The target is a barstar family protein from the Terrabacteria group, possibly a single domain of it.

Target sequence: MEIKIRYSDVQDRKSFMIWVKKGFGWDVNNLDALADCLSEGEMEYYFYLEQADLAKMSIGSFSYCFLKMLVFLVSEEQRFHLELI

Starting minibinder: MRRRRRLDLEDNEAIALLIKLIILVKQKDEEEFRRYAREGLGLDEEDIEKIAEVFREFVRERKERGGFSFEEAKKLLREILEALQ

All the structures here, and every gain, loss or tie in binding, are computed estimates rather than measurements.

The first mutant changes the binder at K20P and F68A, and predicted binding worsens sharply. In the starting design, K20 reaches from the first helix to hydrogen bond with the backbone of target L54, A55 and M57, while the loop residue F68 lies against target L84. The mutant has no reliable pose. Proline cannot donate those bonds and tends to disrupt a helix, and alanine lacks the ring, so either could be responsible.

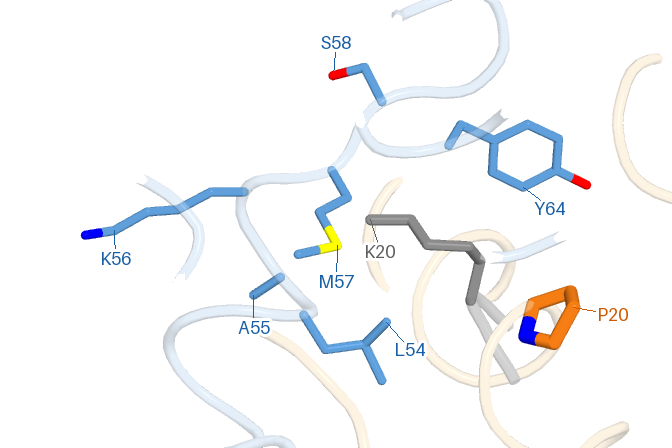
K20P near target L54, A55, M57 and Y64, with the old side chain gray, the new one orange and the target's residues blue. Each close-up shows one of several predicted models, with close polar atoms joined by dashes; the description keeps to bonds found in a majority of the models.

Placed in the starting design, L9P, G67S and F70Y shift predicted binding favorably. Binder position 67 used to just graze the target, but as serine it hydrogen bonds to target E83 and rests against I85. Y70 keeps the old ring's contacts with target V71, V74 and S75, along with its backbone pairing to L82, and position 9 makes no lasting contact before or after. Binder F68 also gains a contact with target Q51, though binder E72 now sits near the like-charged target E83. A better-seated loop may explain the gain, and all three mutations carry forward in the incumbent, the best design so far.

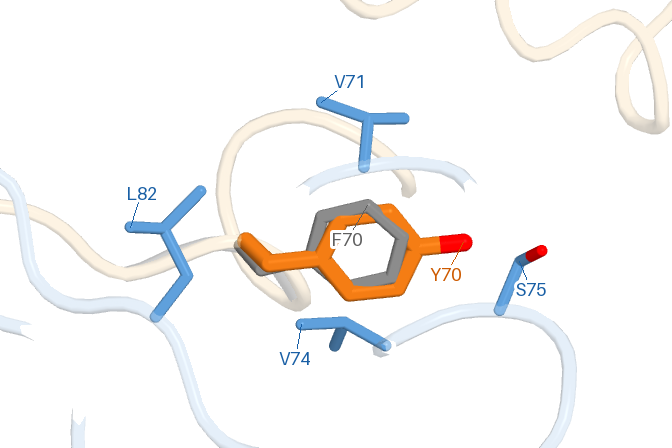
F70Y beside target V71, V74, S75 and L82.

The set Q27G, G66R and S69W is predicted to underperform the incumbent by a wide margin. Binder Q27 and S69 were only at the edge of contact, while the backbone of G66 hydrogen bonded to target Q51. No dependable pose emerges. Glycine allows turns that other residues find difficult, so arginine may distort this loop, though a bulky tryptophan nearby or a helix-loosening glycine at 27 could also hurt.

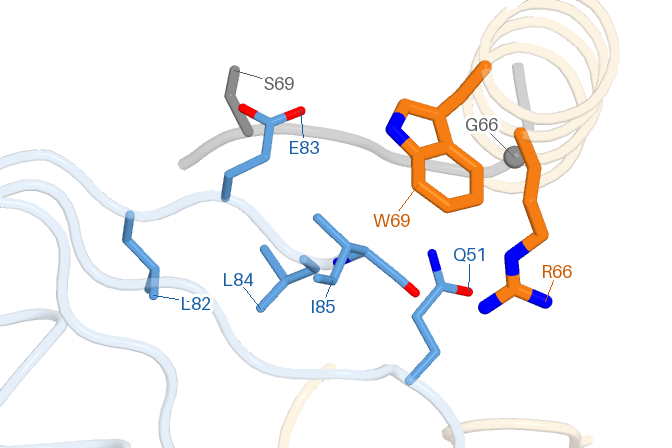
G66R and S69W laid onto the earlier design's pose, near target Q51 and L82 to I85.

Next to the incumbent, the N12T, S69A and Y70W mutant is predicted to bind far worse. Binder N12 had touched target V71 and hydrogen bonded to S75, and Y70 sat against that same target helix. The complex can no longer be modelled with confidence. Tryptophan may be too large for a spot that accepts phenylalanine and tyrosine, but the other mutations cannot be cleared.

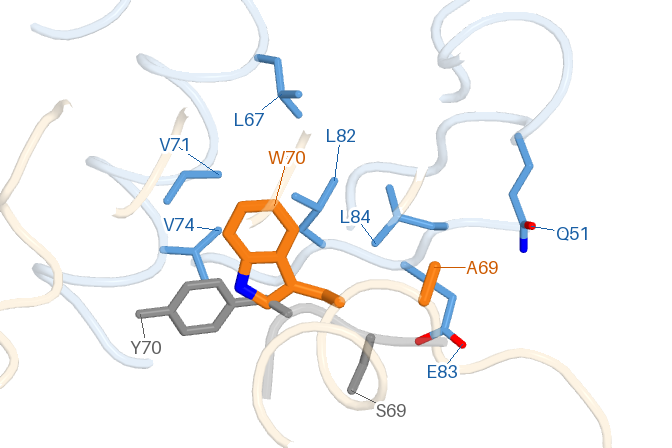
Y70W and S69A laid onto the earlier design's pose, near target V71, V74 and L82 to L84.

With Y36M and S67A, predicted binding is essentially unaffected. Methionine, on the binder's second helix, takes over tyrosine's contact with target I59. Alanine still touches target I85 but gives up the hydrogen bond to E83, and binder E72 is no longer close to that acid. The serine's bond therefore looks dispensable, unless the other changes make up for it. The incumbent stays.

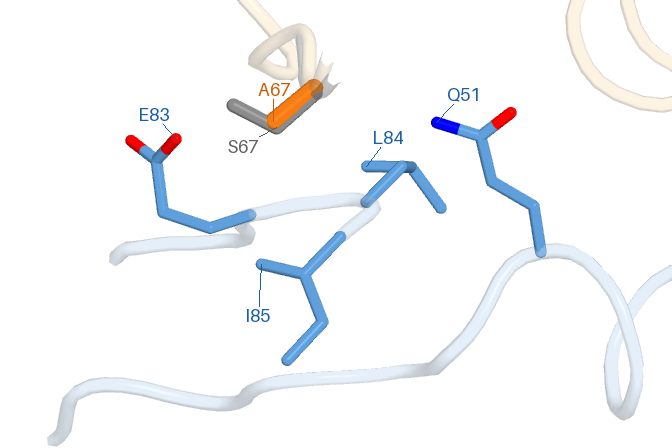
S67A beside target Q51, E83, L84 and I85.

What happens with N12V, I19H and S67N is that predicted binding drops steeply. Binder I19 had nestled against target L54, and N12 and S67 had offered hydrogen bonds to target S75 and E83. With no trustworthy pose, the cause is open. One plausible cost is putting a polar histidine against a leucine, where it would shed water without finding a bonding partner.

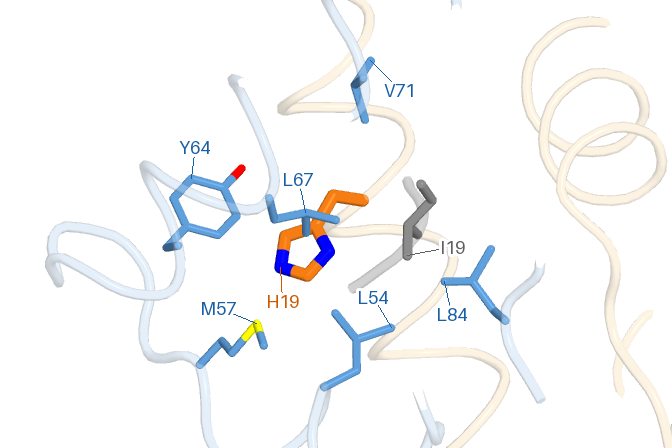
I19H laid onto the earlier design's pose, among target L54, M57, Y64, L67, V71 and L84.

For E13Y and F68L, the forecast is that binding worsens greatly. Binder E13 formed a salt bridge with target K68, and binder F68 lay against target Q51 and L84, pairing its backbone with the latter. The mutant finds no convincing pose. Tyrosine removes the charge, and leucine, though still hydrophobic, may not fill the space of a flat ring.

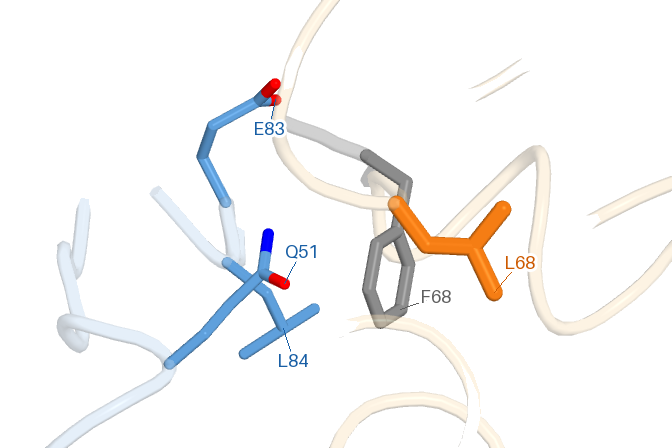
F68L laid onto the earlier design's pose, beside target Q51, E83 and L84.

N12A and L17F, once in the incumbent, move predicted binding in a favorable direction. Alanine loses the hydrogen bond to target S75 but now touches F72 as well as V71. F17 does what leucine did, leaning on target I59 while its backbone hydrogen bonds to Y64, and binder A16 loses its contact with Y64. A small nonpolar residue may suit the greasy patch opposite position 12, and a ring may cover I59 better, though their effects cannot be separated. Both are kept.

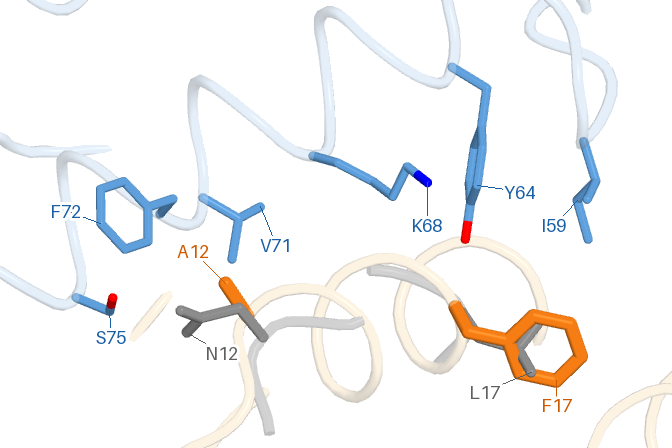
N12A and L17F with target I59, Y64, K68, V71, F72 and S75.

The pair E13D and S69T is predicted to outperform the incumbent. The shorter acid still lies against target K68, as glutamate did. Serine at binder position 69 only skimmed the target, whereas threonine, with its extra methyl group, settles against target E83. Binder E72 is also no longer near E83. Closer packing and less repulsion could both contribute, and this mutant becomes the incumbent.

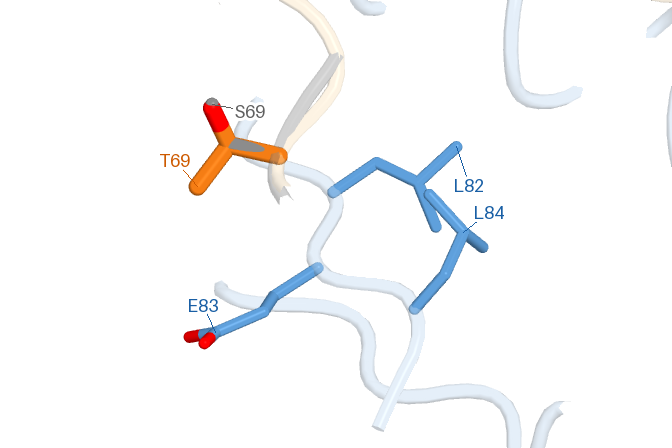
S69T beside target L82, E83 and L84.

Compared with the new incumbent, the F17A, K20I and Y36N mutant is expected to bind much worse. Binder F17 and Y36 both covered target I59, and K20 bonded to the backbone of target L54 and M57. No pose is predicted with confidence. The mutations strip hydrophobic bulk and a hydrogen bond donor from around the same target loop, which may leave it little to hold.

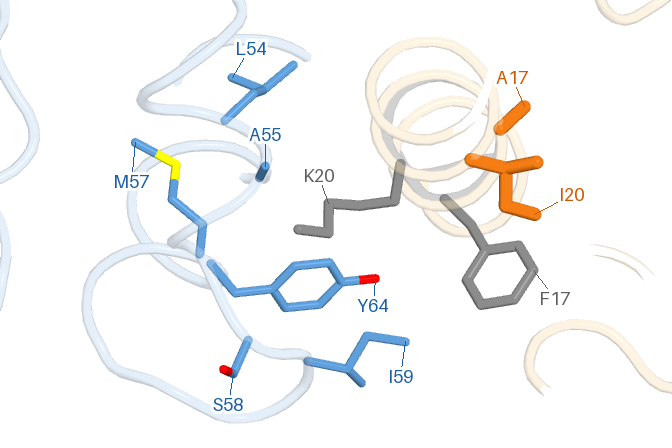
K20I and F17A near target L54, A55, M57, S58, I59 and Y64.

Here the mutations are K20I and Q27L, and predicted binding is greatly diminished. This time there is a pose to inspect. Isoleucine fits against target L54, Y64 and L67, but lysine's bonds to the target backbone are gone, as is the one from binder F17 to Y64. Binder position 27 still only brushes target A55, and a new salt bridge from binder D13 to target K68 is no rescue. Hydrophobic contact seems a poor substitute for an amine that can satisfy exposed backbone carbonyls.

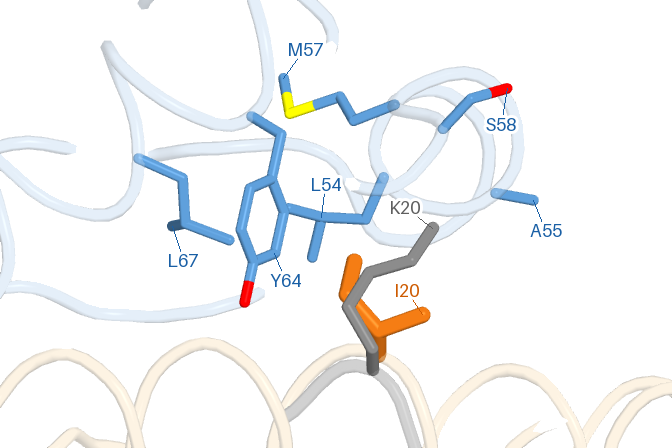
K20I among target L54, A55, M57, S58, Y64 and L67.

With F17W, S67T and F68E, predicted binding goes a long way down. Binder F17 had rested on target I59, S67 on E83 and I85, and F68 on Q51 and L84. The model cannot place this mutant reliably. Glutamate is a natural suspect, since it replaces a hydrophobic ring with a negative charge near target L84 and the acidic E83, but the added bulk at 17 and 67 may matter too.

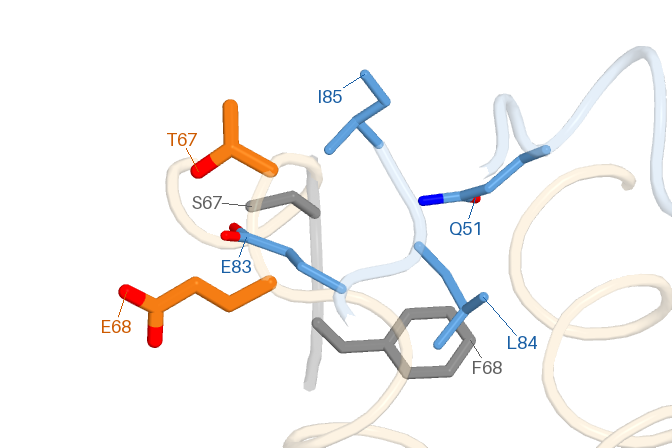
S67T and F68E laid onto the earlier design's pose, near target Q51, E83, L84 and I85.

The consequence of R5K, K20W and Q27K is much weaker predicted binding. Binder R5 had no persistent contact and Q27 very little, so attention falls on K20. There is no credible pose to confirm it, but a rigid tryptophan is unlikely to reproduce the way a slender lysine passes target Y64 to reach the backbone of L54 and M57.

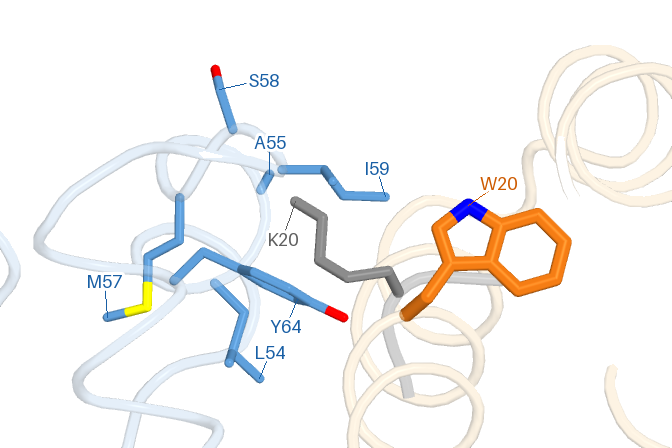
K20W laid onto the earlier design's pose, near target L54, A55, M57, S58, I59 and Y64.

Putting K20I and I23V into the incumbent shifts predicted binding very unfavorably. Valine retains isoleucine's contacts with target Q51, L54 and A55, while I20 touches target Y64 and L67 without lysine's hydrogen bonds. The binder moves on the target, and its F17 again loses the backbone bond to Y64. That repeated loss suggests K20 helps position the neighbouring stretch of helix.

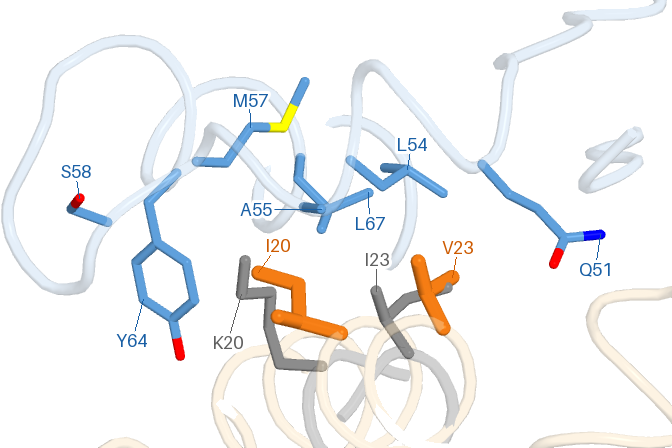
K20I and I23V with target Q51, L54, A55, M57, Y64 and L67.

F17A with I23V falls far short of the incumbent in predicted binding. Alanine keeps the backbone bond to target Y64 but no longer reaches I59, and V23 has the same partners as before. Binder K20 and Y36 even gain hydrogen bonds to the backbone of target A55 and I59, respectively. Those additions apparently cannot repay the lost hydrophobic volume, whether at 17, at 23 or at both.

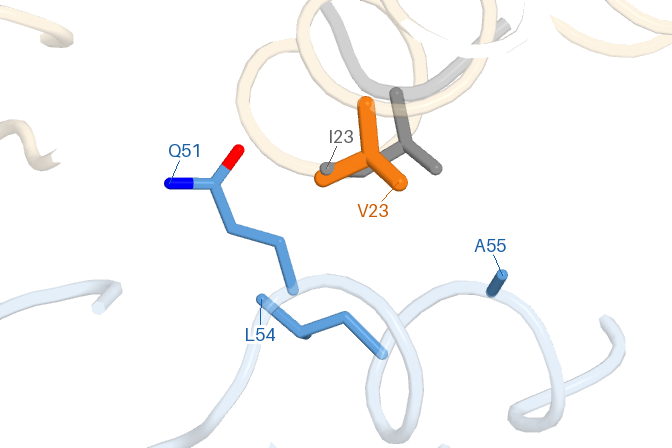
I23V beside target Q51, L54 and A55.

Set beside the incumbent, the I15A and F68W mutant is predicted to bind far more weakly. Binder position 15 still touches target V71, now with a smaller side chain. W68 hardly meets the target, losing phenylalanine's packing on Q51 and L84 and its backbone pairing with L84, and binder T69 comes away from target E83. Elsewhere, binder A16 gains contact with target Y64 and K20 a bond to A55. The larger ring appears to unseat the loop, although I15A may share the blame.

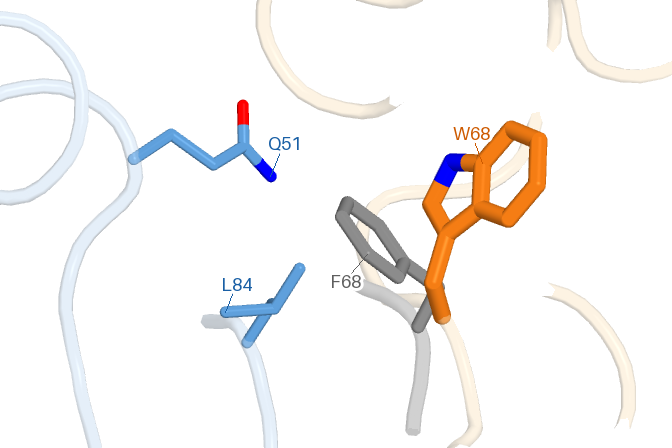
F68W beside target Q51 and L84.

When A16S, F68L and Y70R are examined, predicted binding is severely reduced. Binder A16 had tucked against target L67 and K68, while binder F68 and Y70 held the target's end strand through their backbones and covered nearby hydrophobic residues. No pose is well supported. Losing both rings and bringing polar groups to largely nonpolar surfaces could each be costly.

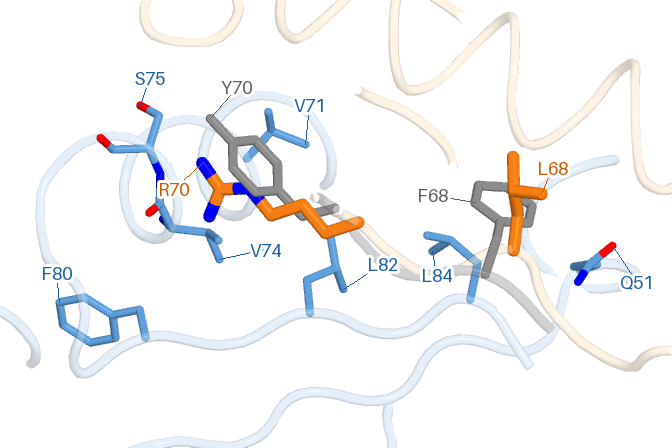
Y70R and F68L laid onto the earlier design's pose, near target Q51, V71, V74, S75, L82 and L84.

What A12P and S67G do to predicted binding is bring it down. Proline keeps alanine's contacts with target V71 and F72. Glycine gives up serine's hold on target E83 and I85, and binder F68 loses touch with target Q51, undoing the loop contacts that arrived with G67S. Since alanine was tolerated at 67, a small side chain that steadies the loop may matter more than the hydroxyl, though proline could carry its own cost.

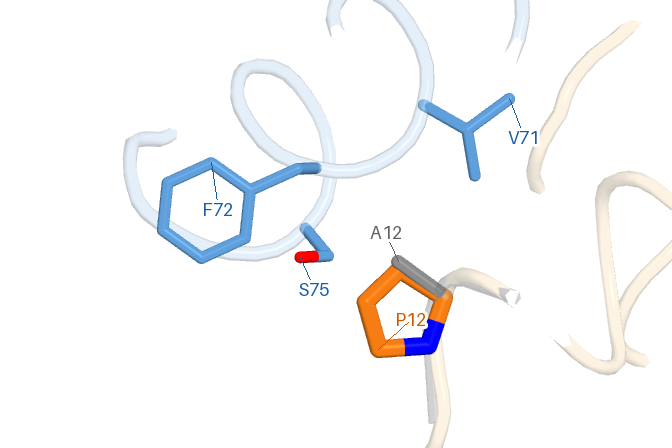
A12P beside target V71, F72 and S75.

For R5I and A16L, the prediction is that binding worsens. Binder position 5 still has no stable contact. Leucine at 16 meets target Y64 and L67, where alanine met L67 and K68. Binder D13 gains a hydrogen bond to target Y64 and a salt bridge to K68, and K20 gains contact with L54, but binder A12 loses target V71 and F72, and I15 loses V71. The larger side chain probably props that end of the helix away from the target.

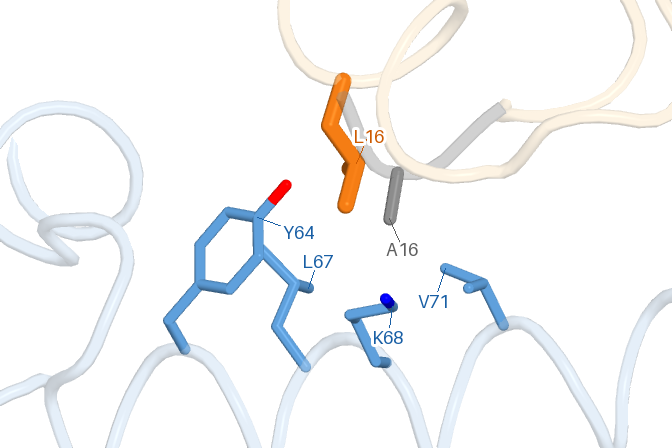
A16L among target Y64, L67, K68 and V71.

The best design overall is the incumbent established by E13D and S69T, which also carries L9P, N12A, L17F, G67S and F70Y. It has a confidently modelled interface and is predicted to bind far better than the starting design.

Final minibinder: MRRRRRLDPEDADAIAFLIKLIILVKQKDEEEFRRYAREGLGLDEEDIEKIAEVFREFVRERKERGSFTYEEAKKLLREILEALQ

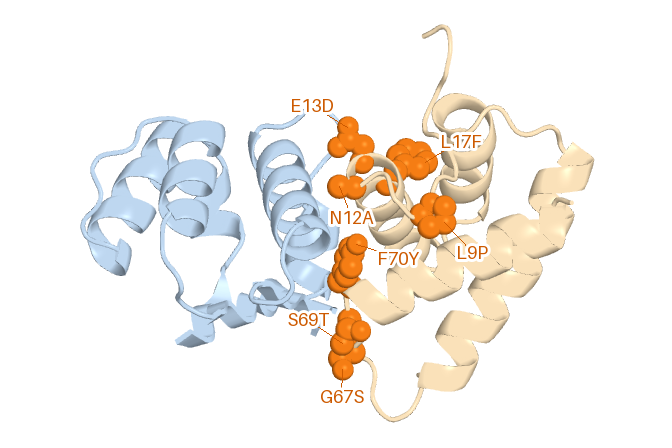
The whole final complex, with the target pale blue, the binder pale orange and the side chains that differ from the start as orange spheres.

The predictions favor a binder that holds this target with a close-fitting helix and an adjoining loop. On the helix, they favor small residues at 12 and 16, facing target V71, F72, L67 and K68, and larger hydrophobic ones at 15, 17, 19 and 23 to cover target V71, I59, L54 and A55. Lysine at 20 supplies hydrogen bonds to the target backbone, and every mutant replacing it fares much worse. Binder D13 lies against target K68 and K26 bonds to target Q51, while either tyrosine or methionine at 36 can cover target I59.

In and just after the loop, the favored residues are glycine at 66, serine or alanine at 67, phenylalanine at 68, threonine at 69 and tyrosine at 70. Together they follow the target's end strand, with 68 and 70 pairing their backbones to target L84 and L82. No mutant that replaces F68 holds up, whether the substitute is smaller, larger or charged.

Most mutations were tested in company, so the warnings are inferences: avoid trading K20 for a hydrophobic residue, crowding position 16 or the loop, trimming the helix's larger hydrophobic side chains, or putting polar groups against the target's nonpolar patches. In these predictions, extra hydrogen bonds and salt bridges do not make up for a poorer fit.